Mutating a minibinder against isoflavone reductase homolog PCBER1-like

The target was isoflavone reductase homolog PCBER1-like, from Mesangiospermae.

Target sequence: FVEPAKSAYATKARIRRTIEAEGIPYTYVSSNFFAAYFLPSLSQPGGATSPPRDKVVILGDGNPKAVFNKEEDIATYIIKAVDDPRTLNKILYIRPSANALSFNDLVSLWENKIGKTLERIYVPEEQLIKQIQESSPPLNMILSIAHCVYVKGDHTNFEIEPSFGVEATTLYPDVKYTTVDEFLNQFL

Starting minibinder: SSLERLLRLLEEKSKDSDIVIDDDDDDGEVRPLSLSEMKKKKKKRFIRIFPDSYGNAEIAILRIPR

Co-folded model of the target and the binder:
């Protein structure tokens, strides 16, 4: 990972090690991206409250998958997990299959909804790293987090090992989570 | 905000339970409660949220035995 996100992730790991050293029984929850934070703008810069209809910027090649979760669903999974023996001393990953989408898939999904093809502007990894280095807070943190997820695939580039992790939709198949497809309908 | 929405939803869904929602909003400094401190609070589950302002949260459920 690149700074400043690298140091932020290291701080979170140190907190986990402290909990473990104190012998506190735990469940860590990996929420992935909040849908209401990222999807209104389709992760575009500039604070837009609706997805683009002409051009879209894609970081990297657009193939790594990011995971998006509606905040209500995150809360539902957390509450179900608090007393579940299956989550004891494990990471609960909230990674619904319908919500793990590449940037290219996310754009295709939106194009299908609006009946229109967007111009796709791909930013190579080297250019993104340069932009991070030239930016100040908060932009450099925003861009470095985006690099971790959209270029390096941090949400999805690993298998969940059963000895230390469990996946929320596997544990709670009766929870009806909101899909990215469903979430985007509000912007039509 | 999305984080404030998550905190509100957790409080609503944890009503009538031995759950404490603990948000670390003090200048981004994070310090987990010790086991002794948690036992003194007489609650059995602590949901600690380590927010950033960047659209995600790390969450730790601290599962103090009854």
């Amino acid at each position: 990972f690149v700074e400043p996100a690298k140091s932020a992730y290291a701080t979170k790991a140190r907190i986990r090690r402290t909990i473990e050293a104190e012998g506190i029984p735990y469940t860590y929850v990996s929420s992935n991206f909040f849908a209401a934070y990222f999807l209104p703008s389709l992760s575009q810069p500039g604070g837009a409250t609706s997805p683009p209809r002409d051009k879209v910027v894609i970081l990297g090649d657009g193939n790594p998958k990011a995971v998006f979760n509606k905040e209500e669903d995150i809360a539902t999974y957390i509450i179900k997990a608090v007393d579940d023996p299956r989550t004891l001393n494990k990471i609960l990953y909230i990674r619904p299959s319908a919500n793990a989408l590449s940037f290219n898939d996310l754009v295709s999904l939106w194009e299908n909804k609006i009946g229109k093809t967007l111009e796709r502007i791909y930013v190579p990894e080297e250019q993104l790293i340069k932009q991070i280095q030239e930016s100040s807070p908060p932009l450099n943190m925003i861009l470095s987090i985006a690099h971790c997820v959209y270029v390096k695939g941090d949400h999805t580039n690993f298998e969940i090992e059963p000895s230390f992790g469990v996946e929320a939709t596997t544990l709670y198949p009766d929870v009806k989570y909101t899909t990215v497809d469903e979430f985007l309908n509000q912007f039509l | 905000s999305s984080l404030e929405r998550l905190l509100r939803l957790l409080e609503e869904k944890s009503k009538d339970s031995d759950i404490v929602i603990d948000d670390d909003d003090d200048d981004g400094e994070v310090r987990p409660l010790s086991l002794s401190e948690m036992k003194k609070k007489k609650k059995k589950r602590f949901i600690r949220i380590f927010p950033d302002s960047y659209g995600n949260a790390e969450i730790a459920i601290l599962r103090i035995p009854r």

All structures and binding effects described here were predicted by computer, not measured in a laboratory.

Mutant 1. Versus the starting design, E58W/R63L was predicted to be the weaker binder. On the binder's second strand, tryptophan gave up E58's salt bridge to target R16. R63 had reached target Y26, D83 and L88 and made several side-chain hydrogen bonds, whereas the shorter, nonpolar leucine kept only the packing and backbone bond with target P25. Either loss could have mattered, and the starting design remained the running best.

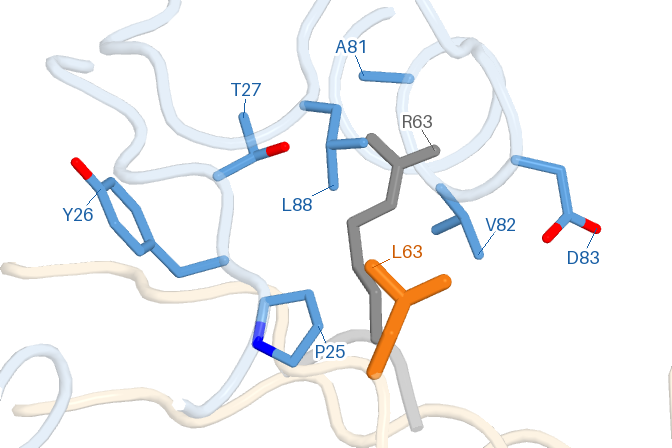
R63L near target P25, Y26, D83 and L88, with the old side chain gray, the new one orange and target residues blue. Here and below, any dashes link polar atoms that lie close in one sampled model; only those that persist from model to model count as bonds in the text.

Mutant 2. Under Y54R/L62V, the modelled interface became weaker. Binder loop residue Y54 had lain against the target's hydrophobic M141, I142 and I145; arginine kept only I142 and added Y37. On the second strand, the smaller valine still touched target I24 but no longer reached I19. The two effects could not be separated, and neither mutation was kept.

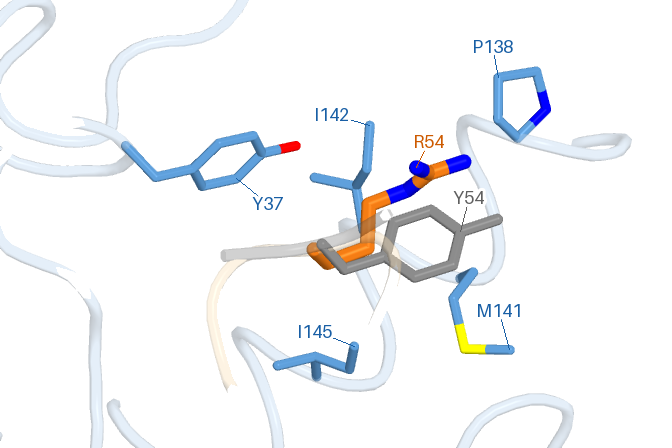
Y54R with target Y37, M141, I142 and I145.

Mutant 3. Against the target, L10H/L62I was predicted to perform far worse than the running best. Binder helix residue L10 had nestled against target A75, I78 and I79, and binder L62 against target I19 and I24. The mutant could not be placed reliably, so its contacts were unknown. A polar histidine plausibly suited the greasy surface at position 10 poorly.

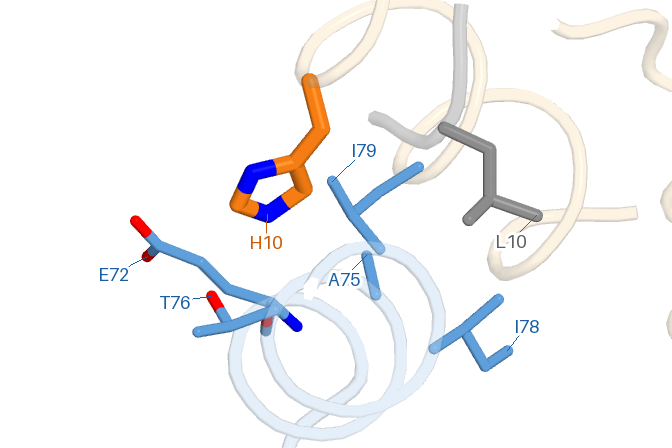
L10H laid onto the earlier design's pose, beside target A75, I78 and I79.

Mutant 4. Relative to the running best, A57R/I61Q greatly weakened the predicted association. Binder A57 had hydrogen-bonded through its backbone to target S31, while I61 paired with target T27 and contacted V29, A81 and V82. Again, no trustworthy binding position emerged. A long, charged arginine may have crowded the loop, or glutamine may have been too polar for the site of I61.

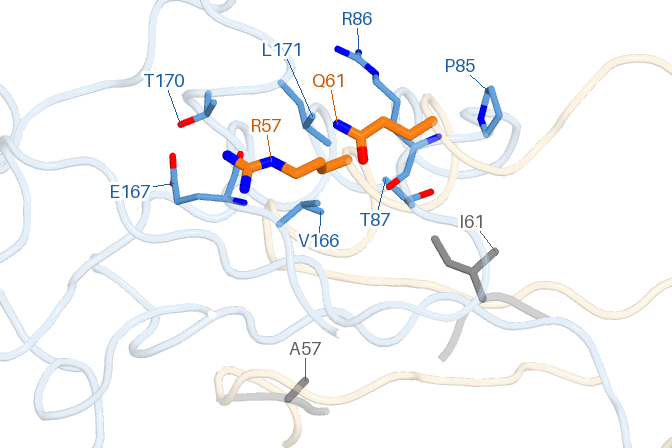
A57R/I61Q laid onto the earlier design's pose, with target P85, R86, T87 and E167.

Mutant 5. Versus the running best, E11R/R63Y was predicted to be the stronger binder. Position 11 in the binder's helix made no lasting contact as either residue. Tyrosine 63 kept the backbone bond to target P25, lay against P25, Y26 and L88, and hydrogen-bonded to the backbone of D83. Its ring may have suited this mostly nonpolar site despite losing several of arginine's hydrogen bonds, though E11R could also have contributed. Both mutations were carried forward.

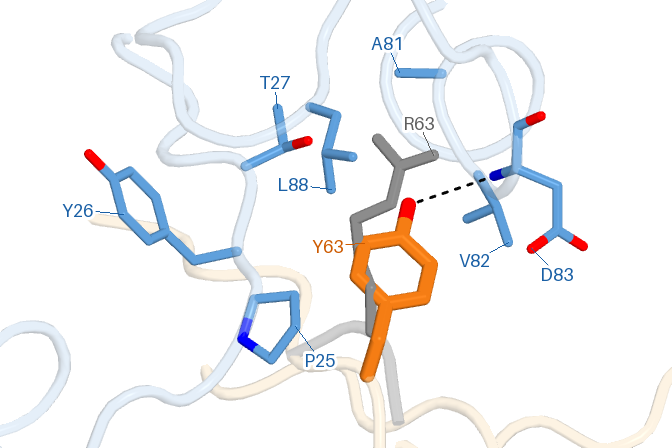
R63Y among target P25, Y26, D83 and L88.

Mutant 6. Under D24L/N56S, the computed interface became stronger. Both mutations lay in binder loops: position 24 stayed clear of the target, and serine 56, like asparagine, only grazed target S31 through F34. Nearby, binder F50 gained contact with target K12 and R16, and binder A57 formed a backbone-to-backbone bond with target S31. The benefit may have been indirect, through loop shape. This mutant became the running best.

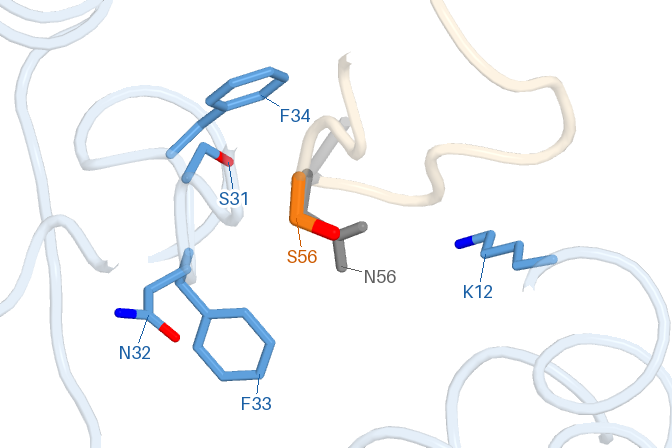
N56S beside target S31, N32, F33 and F34.

Mutant 7. Against the target, L10Q/L62K was predicted to perform far worse than the running best. Glutamine 10 still touched target A75, I78 and I79, and lysine 62 still touched I19 and I24 while adding a salt bridge to E22. Both, however, put polar groups where leucines had covered hydrophobic surface. The cost of shedding their water probably outweighed the new salt bridge, and the pair was discarded.

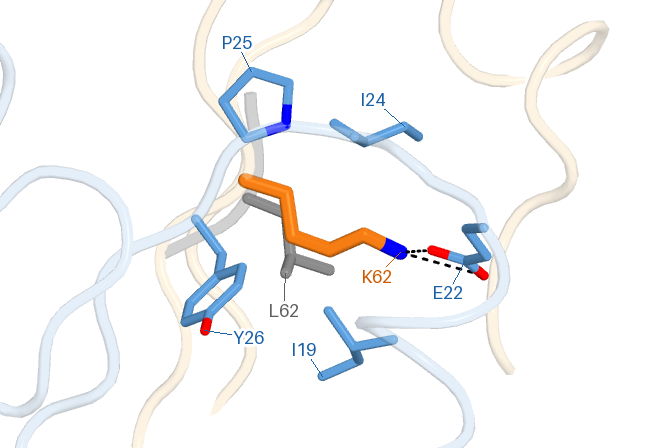
L62K with target I19, E22 and I24.

Mutant 8. Relative to the running best, Y54F/I59P greatly weakened the modelled association. Binder I59 had paired its backbone with target V29 and contacted V29 and I78. Proline, which has no backbone NH to donate, lost that pairing and met target R16, Y28 and I91 instead. The binder shifted, and phenylalanine 54 lay by target F34 and F38 rather than M141 and I145. Broken strand pairing was the likeliest cause, though it was not tested alone.

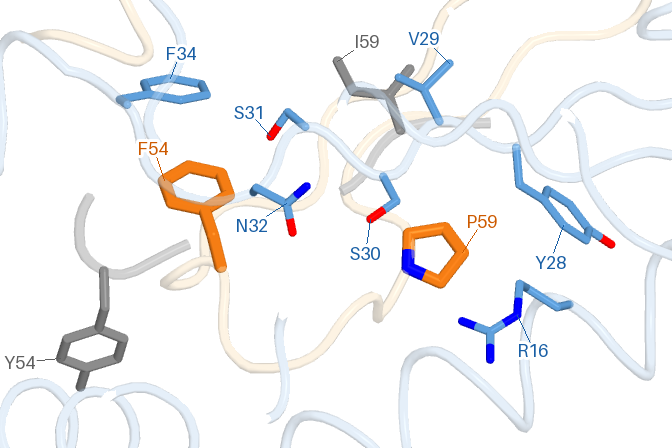
Y54F/I59P with the old binder laid onto the new pose, near target R16, Y28, V29 and F34.

Mutant 9. Versus the running best, R45Y/I59W was predicted to be a much weaker binder. On the binder's first strand, tyrosine replaced R45's salt bridge to target D83 with a hydrogen bond. Tryptophan 59 preserved isoleucine's backbone pairing and its contacts with target V29 and I78. These modest changes did not explain so large a drop, although the bulky ring may have strained the fit.

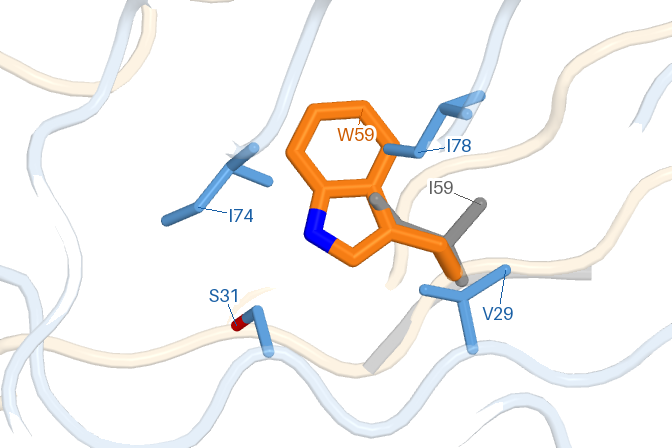
I59W against target V29 and I78.

Mutant 10. Under A57M/Y63V, the predicted interface became much weaker. Methionine 57 still touched target F34 but lost alanine's backbone bonds to S31. Valine 63 held on to target P25 while giving up Y26, L88 and the bond to D83, much as leucine had in mutant 1. This suggested that position 57 had little room, that position 63 needed reach, or both.

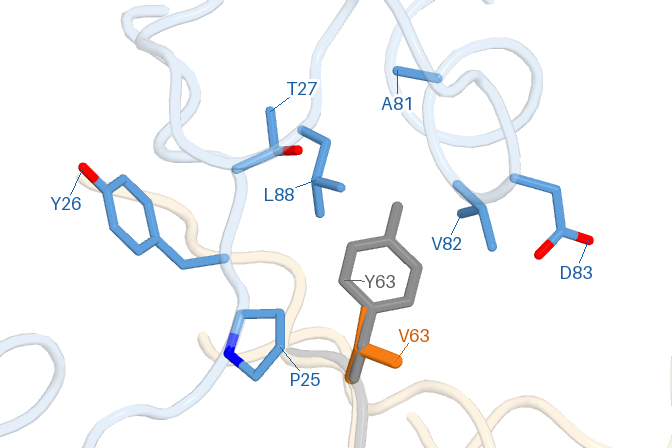
Y63V with target P25, Y26, D83 and L88.

Mutant 11. Against the target, Y54K/I64A was predicted to perform on par with the running best. Lysine 54 left target M141 and I145 for Y37, and alanine 64, near the binder's end, lost isoleucine's contact with target I24. Both contacts therefore seemed dispensable, which hinted that L62V had mattered in mutant 2. The running best was unchanged.

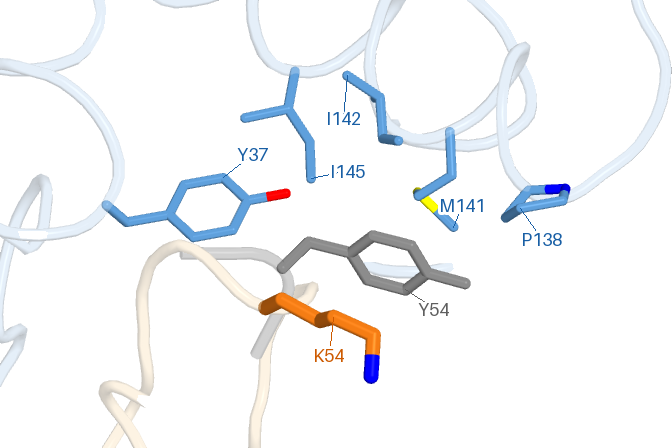
Y54K with target Y37, M141 and I145.

Mutant 12. Relative to the running best, R5F/D52G left the computed association essentially unaltered. In the binder's helix, phenylalanine rested against target E71, which R5 had only brushed. In the loop, glycine removed D52's marginal contact with target K12, while binder E58 gained a salt bridge to that lysine. Both positions appeared peripheral, and neither mutation was kept.

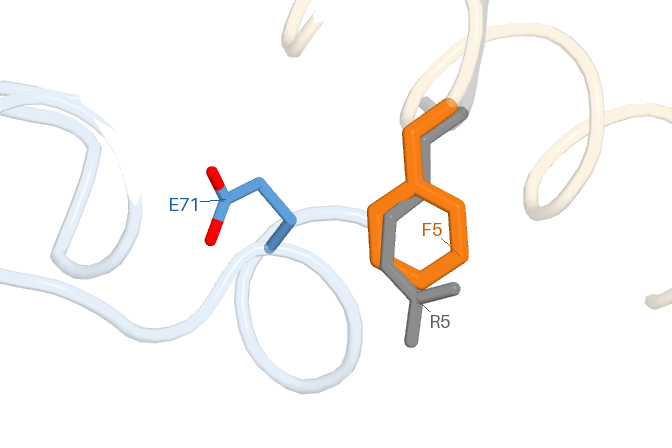
R5F beside target E71.

Mutant 13. Versus the running best, L10I/L62I was predicted to be about as good a binder. Isoleucine 10 kept target A75 and I78 but lost I79, and isoleucine 62 only skimmed target I19 and I24. Looser packing was apparently tolerable while both residues stayed hydrophobic. Since L62I also appeared in mutant 3, histidine 10 was the probable cause of that drop, although the parent designs differed. The leucines were retained.

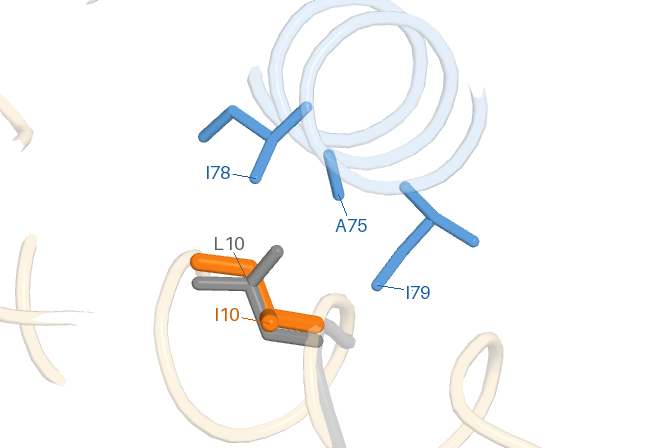
L10I against target A75, I78 and I79.

Mutant 14. Under I61W/L62W, the modelled interface became much weaker. Tryptophan 61 added contact with target V29 and a hydrogen bond to the backbone of V82, but lost isoleucine's backbone pairing with T27. Tryptophan 62 kept target I24 and lost I19. Two adjacent bulky rings may have kept the binder's strand from seating properly, whatever contacts they added.

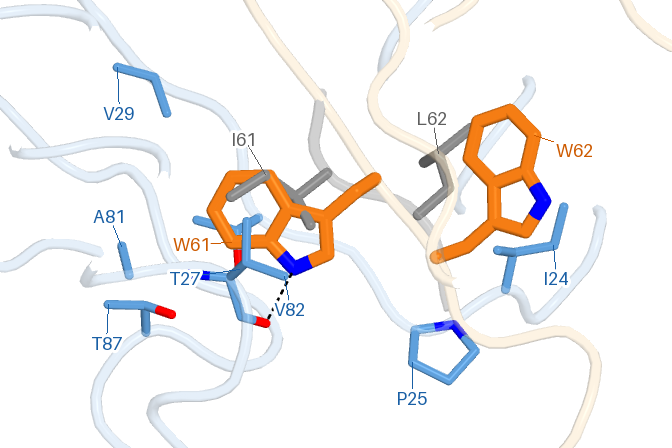
I61W/L62W with target I24, T27, V29 and V82.

Mutant 15. Against the target, L9N/I61Y was predicted to perform about as well as the running best. In the binder's helix, asparagine 9 kept target E72 but lost E71. Tyrosine 61 gave up packing against target T27 and A81, retained V82 and hydrogen-bonded to D83. Unlike tryptophan, it preserved the backbone pairing with T27, which may explain why this ring was tolerated. The running best stood.

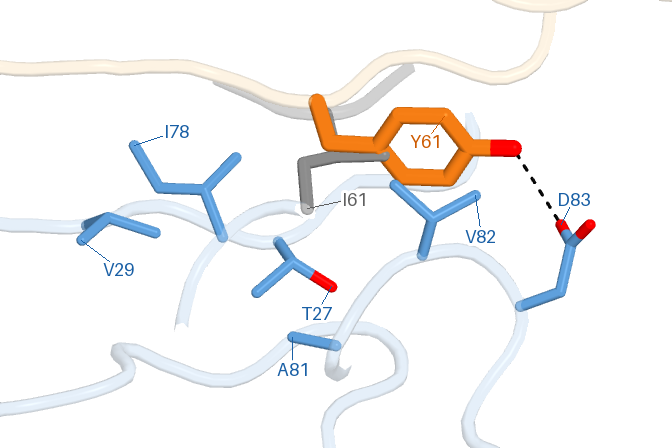
I61Y with target T27, A81, V82 and D83.

Mutant 16. Relative to the running best, R45N/A60Y weakened the predicted association. Asparagine 45 reduced the salt bridge with target D83 to a hydrogen bond. Alanine 60 had touched only target Y28, whereas tyrosine also reached I15, R16 and I19 and hydrogen-bonded to R16. Binder F50 lost target K12 and R16, though it had also done so in mutants 11 and 15. Either the lost salt bridge or crowding by the ring could have been responsible.

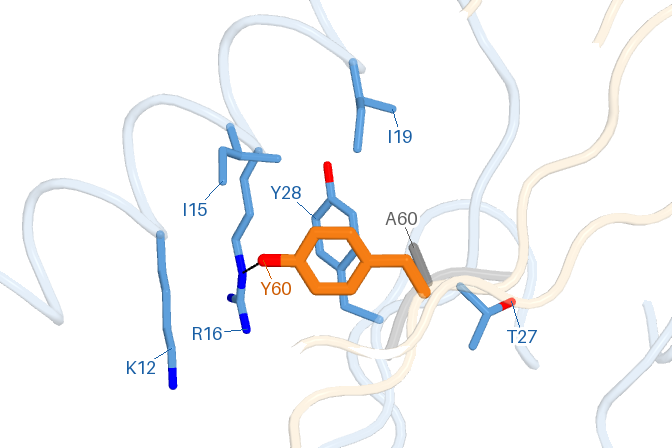
A60Y among target I15, R16, I19 and Y28.

The overall best was mutant 6, which carried E11R/D24L/N56S/R63Y. It had a confidently modelled interface and was predicted to bind far better than the starting design.

Final minibinder: SSLERLLRLLREKSKDSDIVIDDLDDDGEVRPLSLSEMKKKKKKRFIRIFPDSYGSAEIAILYIPR

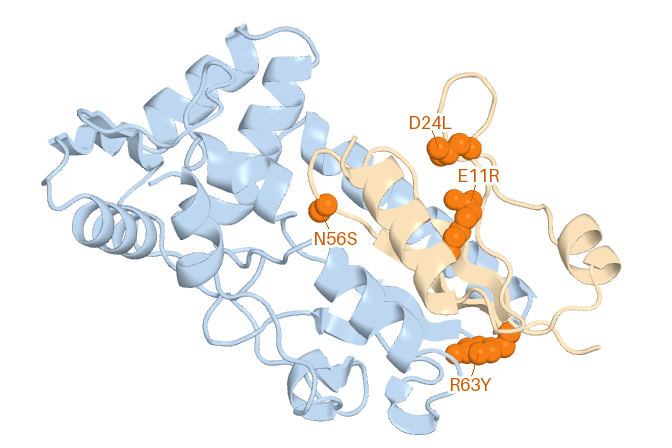
The final complex, with the target pale blue, the binder pale orange and side chains that differ from the start as orange spheres.

For this target, the predictions favored a binder strand paired with the target's backbone, with binder A57, I59, I61 and Y63 bonded to target S31, V29, T27 and P25, respectively. The preferred side chains were small at 57 and 60, isoleucine at 59, isoleucine or tyrosine at 61, leucine or isoleucine at 62, and tyrosine at 63, where it reached target Y26 and L88. In the binder's helix, they favored leucine or isoleucine at 10 against target A75 and I78, flanked by L6 and K13, which were never varied. They also favored keeping binder R45 and E58 opposite target D83 and R16, while binder positions 5, 9, 52, 54 and 64 tolerated change.

The predictions argued against polar residues at binder positions 10 and 62, proline or tryptophan in the pairing strand, and short aliphatic residues at 63. Because mutations were made in pairs, these preferences remained inferences, but added contacts alone did not ensure better predicted binding.